# Side-chain changes in a nanobody against the toxin RelE

The binding site on the bacterial toxin RelE mixes nonpolar and aromatic side chains with positively charged ones, mostly arginines. A binder must therefore cover greasy surface while accommodating charges that are costly to remove from water. The mutants below tested this balance in a 117-residue nanobody. All structures and binding outcomes were predicted by computer, and none was measured.

Target sequence: MIVARENGGQPPMPLPISTIKTNDAEVLIPSWGRSIIHGMRVIAKRTLREFWESAPQYAGTKGPLEAWYAEARKATWRTPQDIKDQFRHASILKNNRVVFNIGGNKYRLIAAVDYQRQALFIRFIGTHRQYDSIDAEVV

Starting nanobody: QWQLVESGGGLVQAGGSLRLSCTASGFDFLYLEMGWYRQTAGNEREWVAFIDFNDETEYADSVKGRFTISRDNAKNTVYLQMNSLKPEDTAVYYCAAYDYPAEAISWGQGTPVTVSS

Predicted complex (target, then binder):
Amino acid sequence: MIVARENGGQPPMPLPISTIKTNDAEVLIPSWGRSIIHGMRVIAKRTLREFWESAPQYAGTKGPLEAWYAEARKATWRTPQDIKDQFRHASILKNNRVVFNIGGNKYRLIAAVDYQRQALFIRFIGTHRQYDSIDAEVV
Amino acid sequence: QWQLVESGGGLVQAGGSLRLSCTASGFDFLYLEMGWYRQTAGNEREWVAFIDFNDETEYADSVKGRFTISRDNAKNTVYLQMNSLKPEDTAVYYCAAYDYPAEAISWGQGTPVTVSS
């Protein structure tokens, strides 16, 4: 549900919501002038860039992370099974979390997936060892 | 308490340029999608430009090539650089922000732009 908020004592403004097709599904999201929205919203690509720039030993993750982003951005994941069909080694967890293997088995990416709004939130990117020290279902 | 504060509007001659700013406070700016709309009297708001949290942009056909949207995350500010202005660009320009976690659109109060021939 999209809620319009007014700035201070201004009169209420009309809601700029519309029912928009996203991957052949109708959802209530801002269209921003688009008549159809394709693919997943990925929040955010900046998180991936900050990881591969954070240390020289992570610079090699740029390629695999950009490839993952390109696939996720174009995806039409409506259920966890859709993710497993595309990423066979992905792990489906509670709280709509999904763990992706990046760069073979060297790195893990955790996303929280909003299937209804066709969006995903990047919660973690790190080495396999770093992943072992966190709780993927709550990060 | 959130705020969206537009600035930079005014009177400009046709062919001229203006830069609009919209500063957001009370939001987690990195989760905002932001854009500009404009409105003339008696008409519905017309979408102008959009920038998301990944710096991906879109423009209405009527402004492509003349307007550029950008964001400065350190200043919590979105800009609309308007070049080659035409009298048809005369409108009140509104900044809008979609706060993705809250599922809410917020609007500024608007900044008037007048392009004289």

Residues are numbered sequentially along each chain, without an antibody numbering scheme. Each mutant was compared with the reference, the best design up to that point, which was initially the starting nanobody. All changes were in the binder.

1. The first mutant carried Y100→G + A104→V in CDR3. Y100 had rested against target R41, I43, R117, A119 and F121, with a hydrogen bond from its backbone to R117, and A104 had touched target V3 and R5. The mutant was predicted to bind more weakly. It could not be placed reliably on the target, plausibly because glycine lacks the broad ring and loosens the loop, although valine may have contributed.

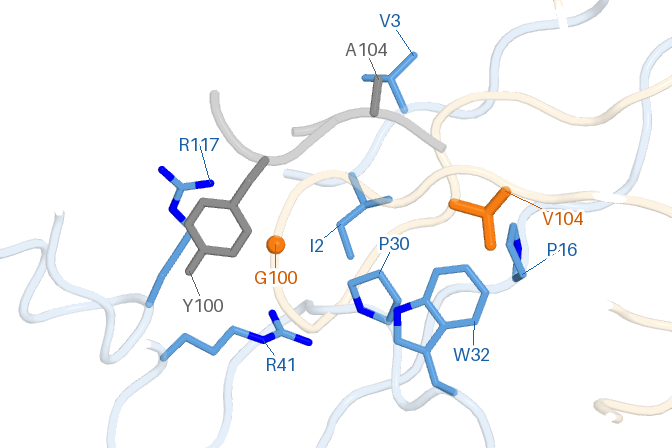
Y100→G + A104→V on the reference pose near target V3, R41 and R117, with old side chains gray, new ones orange and target residues blue. The close-ups each come from a single predicted structure, whose polar contacts are dashed; the text counts only contacts that most of the models share.

2. Y100→G + S106→E removed the same ring along with a CDR3 serine that had hydrogen-bonded to target R5. This pair ranked worse than the reference, and its position on the target was uncertain. Sharing Y100→G with the previous mutant cast suspicion on that change, but neither mutant isolated it.

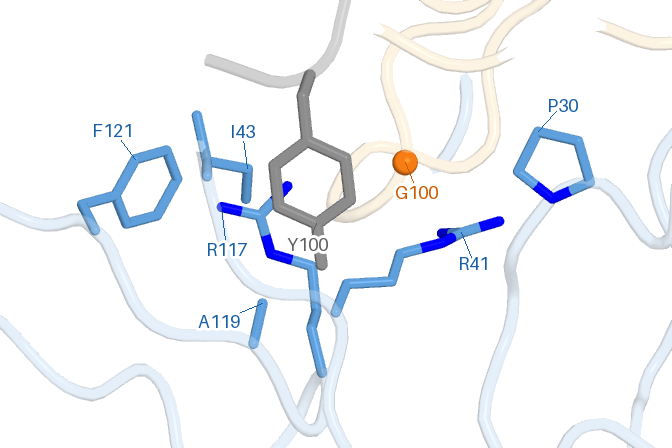
Y100→G on the reference pose, among target R41, I43, R117, A119 and F121.

3. N54→S shortened a CDR2 residue that had lain against target K45 and hydrogen-bonded to target Y69 and the backbone of V42 and K45. The modelled interaction got weaker, and no dependable complex emerged. An asparagine amide can donate and accept hydrogen bonds through separate atoms, and a serine hydroxyl probably could not span the same partners.

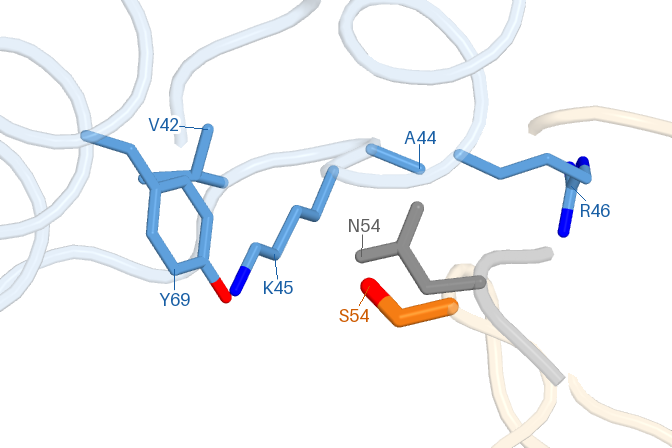
N54→S beside target V42, K45 and Y69.

4. F50→D put a carboxylate in place of a CDR2 ring that had leaned on target W32 and R34. The change was predicted to impair binding, and the new contacts could not be established. Any attraction to the arginine apparently failed to repay the loss of aromatic surface against the tryptophan.

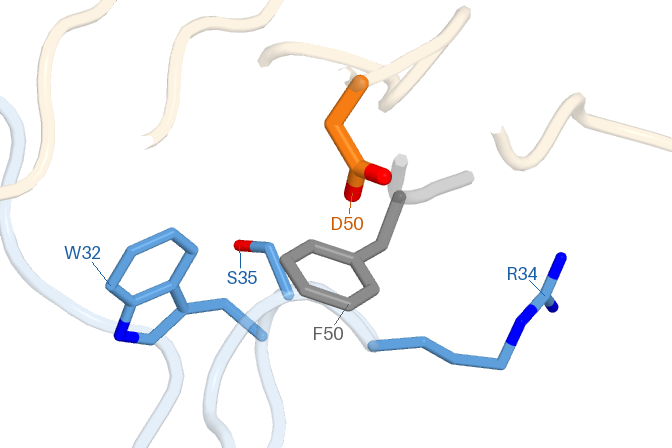
F50→D with target W32, R34 and S35.

5. N54→G deleted the amide that had linked CDR2 to target V42, K45 and Y69. The mutant scored below the reference and had no well-defined binding mode. As with serine, the likely cost was the hydrogen-bond network, which extra backbone freedom could not replace.

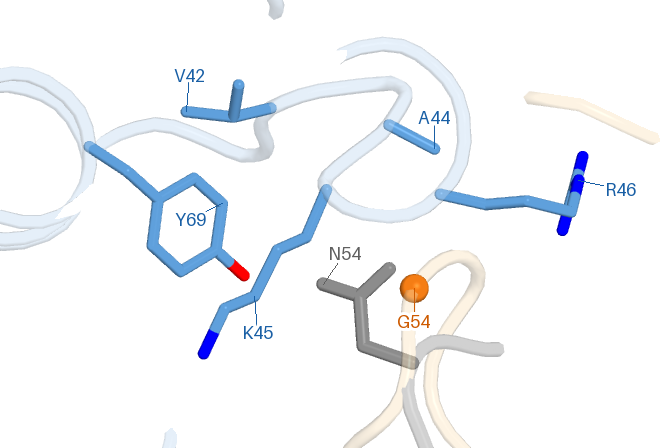
N54→G near target V42, K45 and Y69.

6. F27→W enlarged a CDR1 ring that had only grazed target R5. Binding was predicted to be weaker, with no trustworthy placement. So marginal a contact did not explain the result, though the larger indole may have disturbed the binder's own loop.

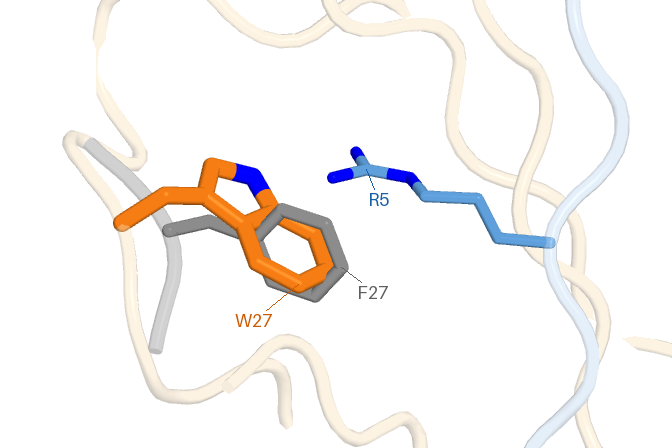
F27→W on the reference pose, next to target R5.

7. E33→D + Y98→D altered two loops. In CDR1, E33 had formed a salt bridge with target R41 and had both touched and hydrogen-bonded to target W32. In CDR3, Y98 had covered target I2 and P30. The mutant ranked worse, and its contacts were unresolved. A shorter reach at position 33, a charge against nonpolar surface at position 98, or both could have been responsible.

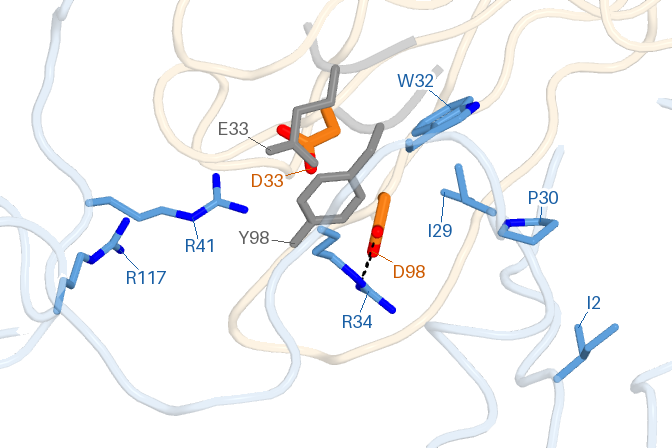
E33→D + Y98→D amid target I2, P30, W32 and R41.

8. E33→V, on its own, replaced the partner of target W32 and R41 with a small, branched hydrocarbon. The modelled interaction weakened, leaving no convincing arrangement of the two proteins. Valine's side chain can form neither a salt bridge nor a hydrogen bond, which suggested that nonpolar contact alone was insufficient here.

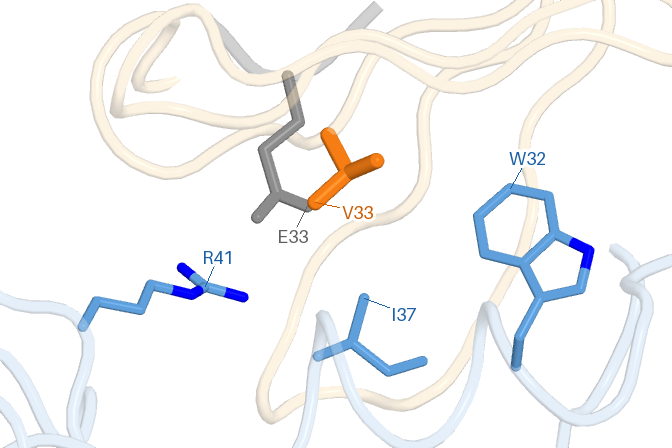
E33→V facing target W32, I37 and R41.

9. Y98→I + A102→N changed the CDR3 tyrosine lying on target I2 and P30, together with an alanine that had no persistent target contact. The pair was predicted to impair binding and gave no reliable complex. Isoleucine may have been a poor substitute for a flat ring, but its effect could not be separated from that of the asparagine.

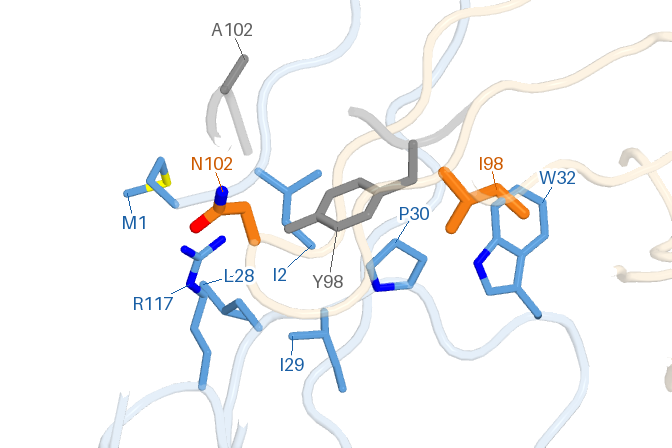
Y98→I + A102→N on the reference pose, near target M1, I2, P30 and R117.

10. Y31→F removed only the hydroxyl from a CDR1 ring that had sat against target I43 and F121. The mutant scored below the reference, and its placement was uncertain. The starting contacts offered no clear explanation, since phenylalanine should have been able to make them too.

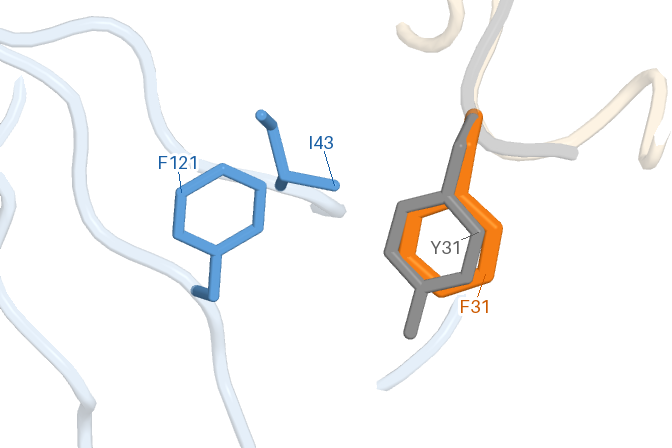
Y31→F against target I43 and F121.

11. F27→L + P101→E replaced the CDR1 ring that had brushed target R5 and a CDR3 proline with no consistent target partner. This mutant was predicted to bind far more tightly and became the reference. E101 formed a salt bridge with target R123, whereas L27 made no lasting contact. Elsewhere, binder Y37 gained contact with target L15, binder Y31 left target F121, and hydrogen bonds from binder E56 to target Y69 and from binder E103 to the backbone of target M1 disappeared. The new charge pair was the most evident explanation, although neither change was tested alone.

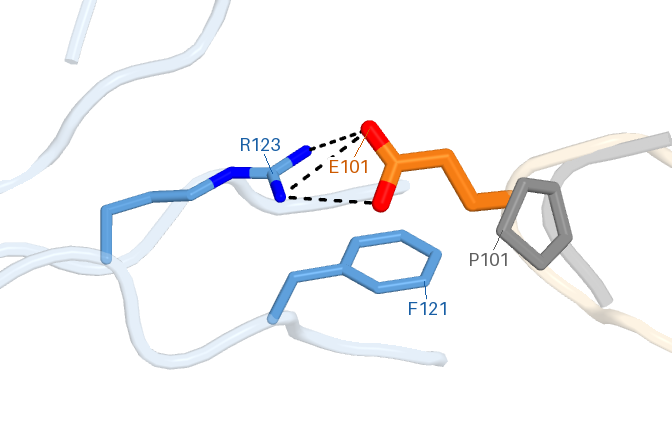
P101→E beside target F121 and R123.

12. Y100→E placed an acid where the ring, in the new reference, had contacted target I29, R41, I43, A119 and F121, with its backbone still bonded to target R117. The modelled interaction got much weaker, and no credible binding mode remained. Despite the nearby arginines, this patch is largely nonpolar and probably could not compensate a buried carboxylate.

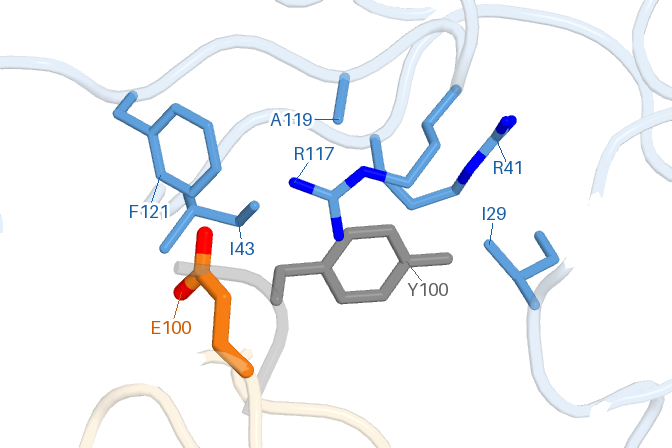
Y100→E on the reference pose, among target I29, R41, I43, R117 and F121.

13. E56→R + Y100→D reversed a CDR2 charge that had paired with target R73 and put a shorter acid on the patch around target I43 and F121. The mutant ranked far worse and could not be positioned with confidence. Repulsion from R73 and loss of the ring were both plausible causes.

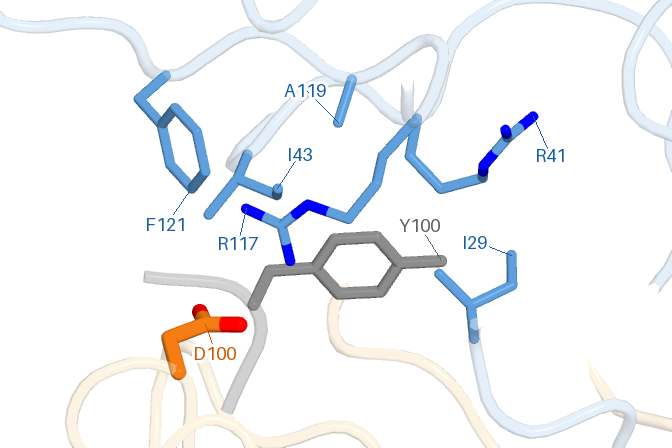
Y100→D on the reference pose, with target I29, R41, I43, R117 and F121.

14. L30→D exchanged a CDR1 leucine that had rested on target R46 for an acid of similar size. The change was predicted to improve binding and was carried forward into the reference. D30 formed a salt bridge with R46, while neighboring binder Y31 regained target F121 and hydrogen-bonded to target R123. Pairing with the arginine's charge apparently served better than merely touching it, and may also have settled the loop.

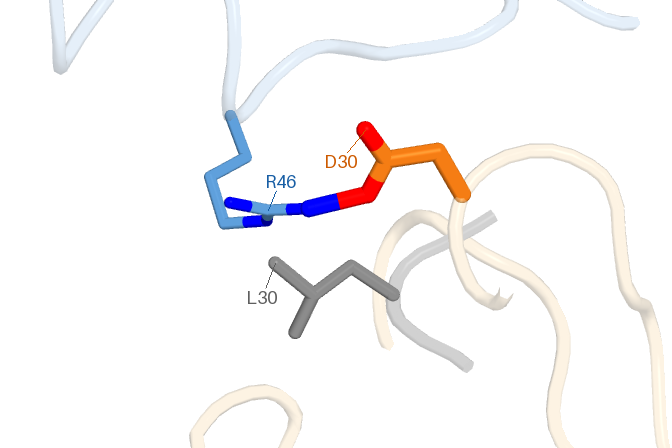
L30→D next to target R46.

15. Y98→W enlarged the CDR3 tyrosine, which by now touched target P30 and hydrogen-bonded to target R117. The mutant scored far below the reference. W98 contacted target I2 and P30 but lacked the bond to R117, and binder Y31 lost target F121. Added packing of binder D30 against target R46 and a backbone hydrogen bond between binder E103 and target V3 did not compensate. Tyrosine's size and hydroxyl seemed to matter more than extra surface.

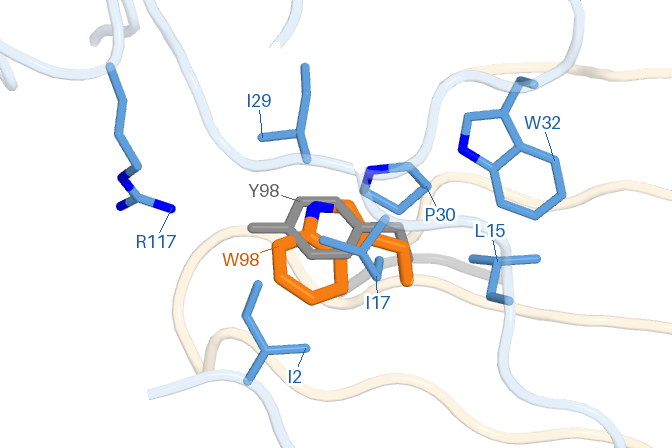
Y98→W among target I2, P30, W32 and R117.

16. Y98→L put a smaller, aliphatic side chain in place of the same partner of target P30 and R117. This mutant was predicted to bind much more weakly, and its contacts could not be assigned. Together with the tryptophan result, this implied that neither hydrophobicity nor aromaticity alone could stand in for the phenol.

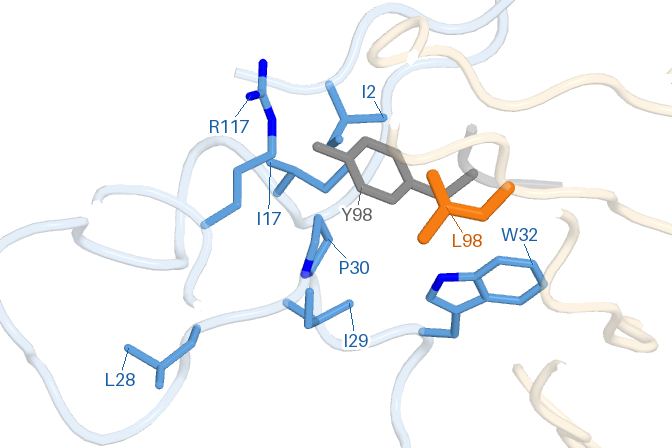
Y98→L near target I2, P30, W32 and R117.

17. D30→E + N54→W lengthened the acid paired with target R46 and replaced the amide bonded to target V42, K45 and Y69. The modelled interaction became far weaker. The nanobody adopted a different pose, in which E30 had no steady partner and W54 lay against target S35, H38, G39 and R41. The indole may not have fitted the original polar site, but a cost from the longer acid could not be excluded.

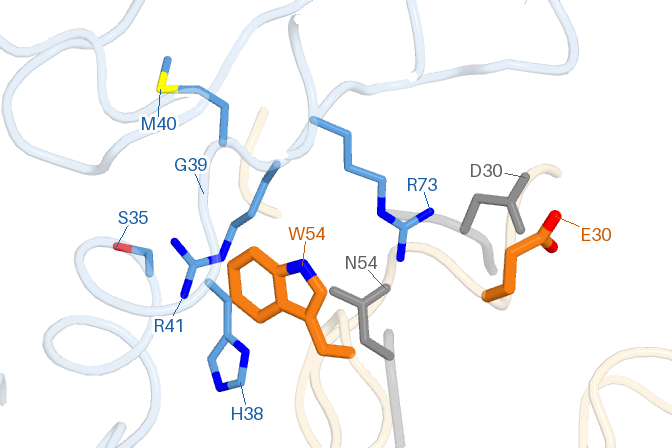
D30→E + N54→W with the reference laid onto the new pose, near target S35, H38, G39 and R41.

18. Y100→Q substituted a neutral amide for the ring that had covered target I29, R41, I43, A119 and F121. The mutant ranked far worse, with no dependable placement. Because glutamine, like glutamate, fared poorly, the missing ring was a likelier explanation than charge alone.

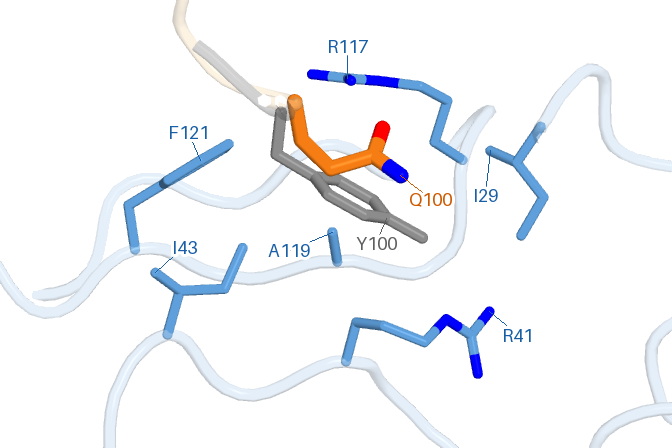
Y100→Q on the reference pose, beside target I29, R41, I43, A119 and F121.

The best design overall was mutant 14, which carried F27→L + L30→D + P101→E. It ranked far better than the starting nanobody, and its interface was predicted with moderate confidence.

Final nanobody: QWQLVESGGGLVQAGGSLRLSCTASGLDFDYLEMGWYRQTAGNEREWVAFIDFNDETEYADSVKGRFTISRDNAKNTVYLQMNSLKPEDTAVYYCAAYDYEAEAISWGQGTPVTVSS

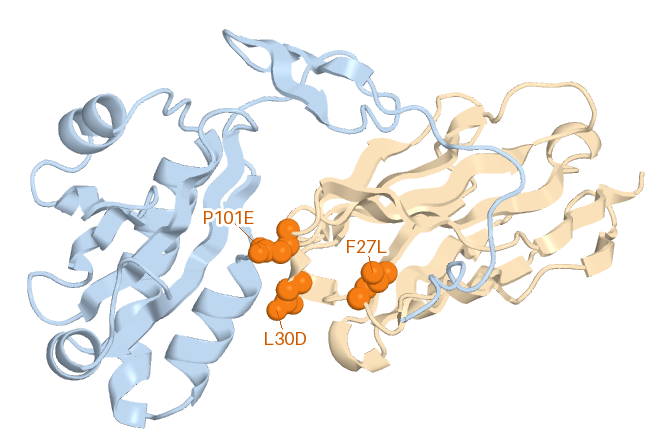
The final complex, with the target pale blue, the binder pale orange and the side chains from F27→L + L30→D + P101→E as orange spheres.

Against this target, the predictions favored aromatic side chains over the nonpolar patches: binder Y100 and Y31 around target I43 and F121, binder F50 on target W32, and binder Y98 on target P30 with a hydrogen bond to R117. They also favored a compact amide at binder position 54, able to reach the target backbone and Y69. Acids suited positions facing target arginines, with binder D30 paired to R46, E56 to R73 and E101 to R123, although only D30 was tested in isolation. Glutamate was also preferred to valine at binder position 33.

The predictions disfavored trading the rings at binder positions 50 and 100 for acids, even with arginines nearby, as well as shrinking binder N54 or swapping binder Y31 or Y98 for another aromatic residue. The designs that ranked best kept these rings and hydrogen bonds and added complementary charge around them.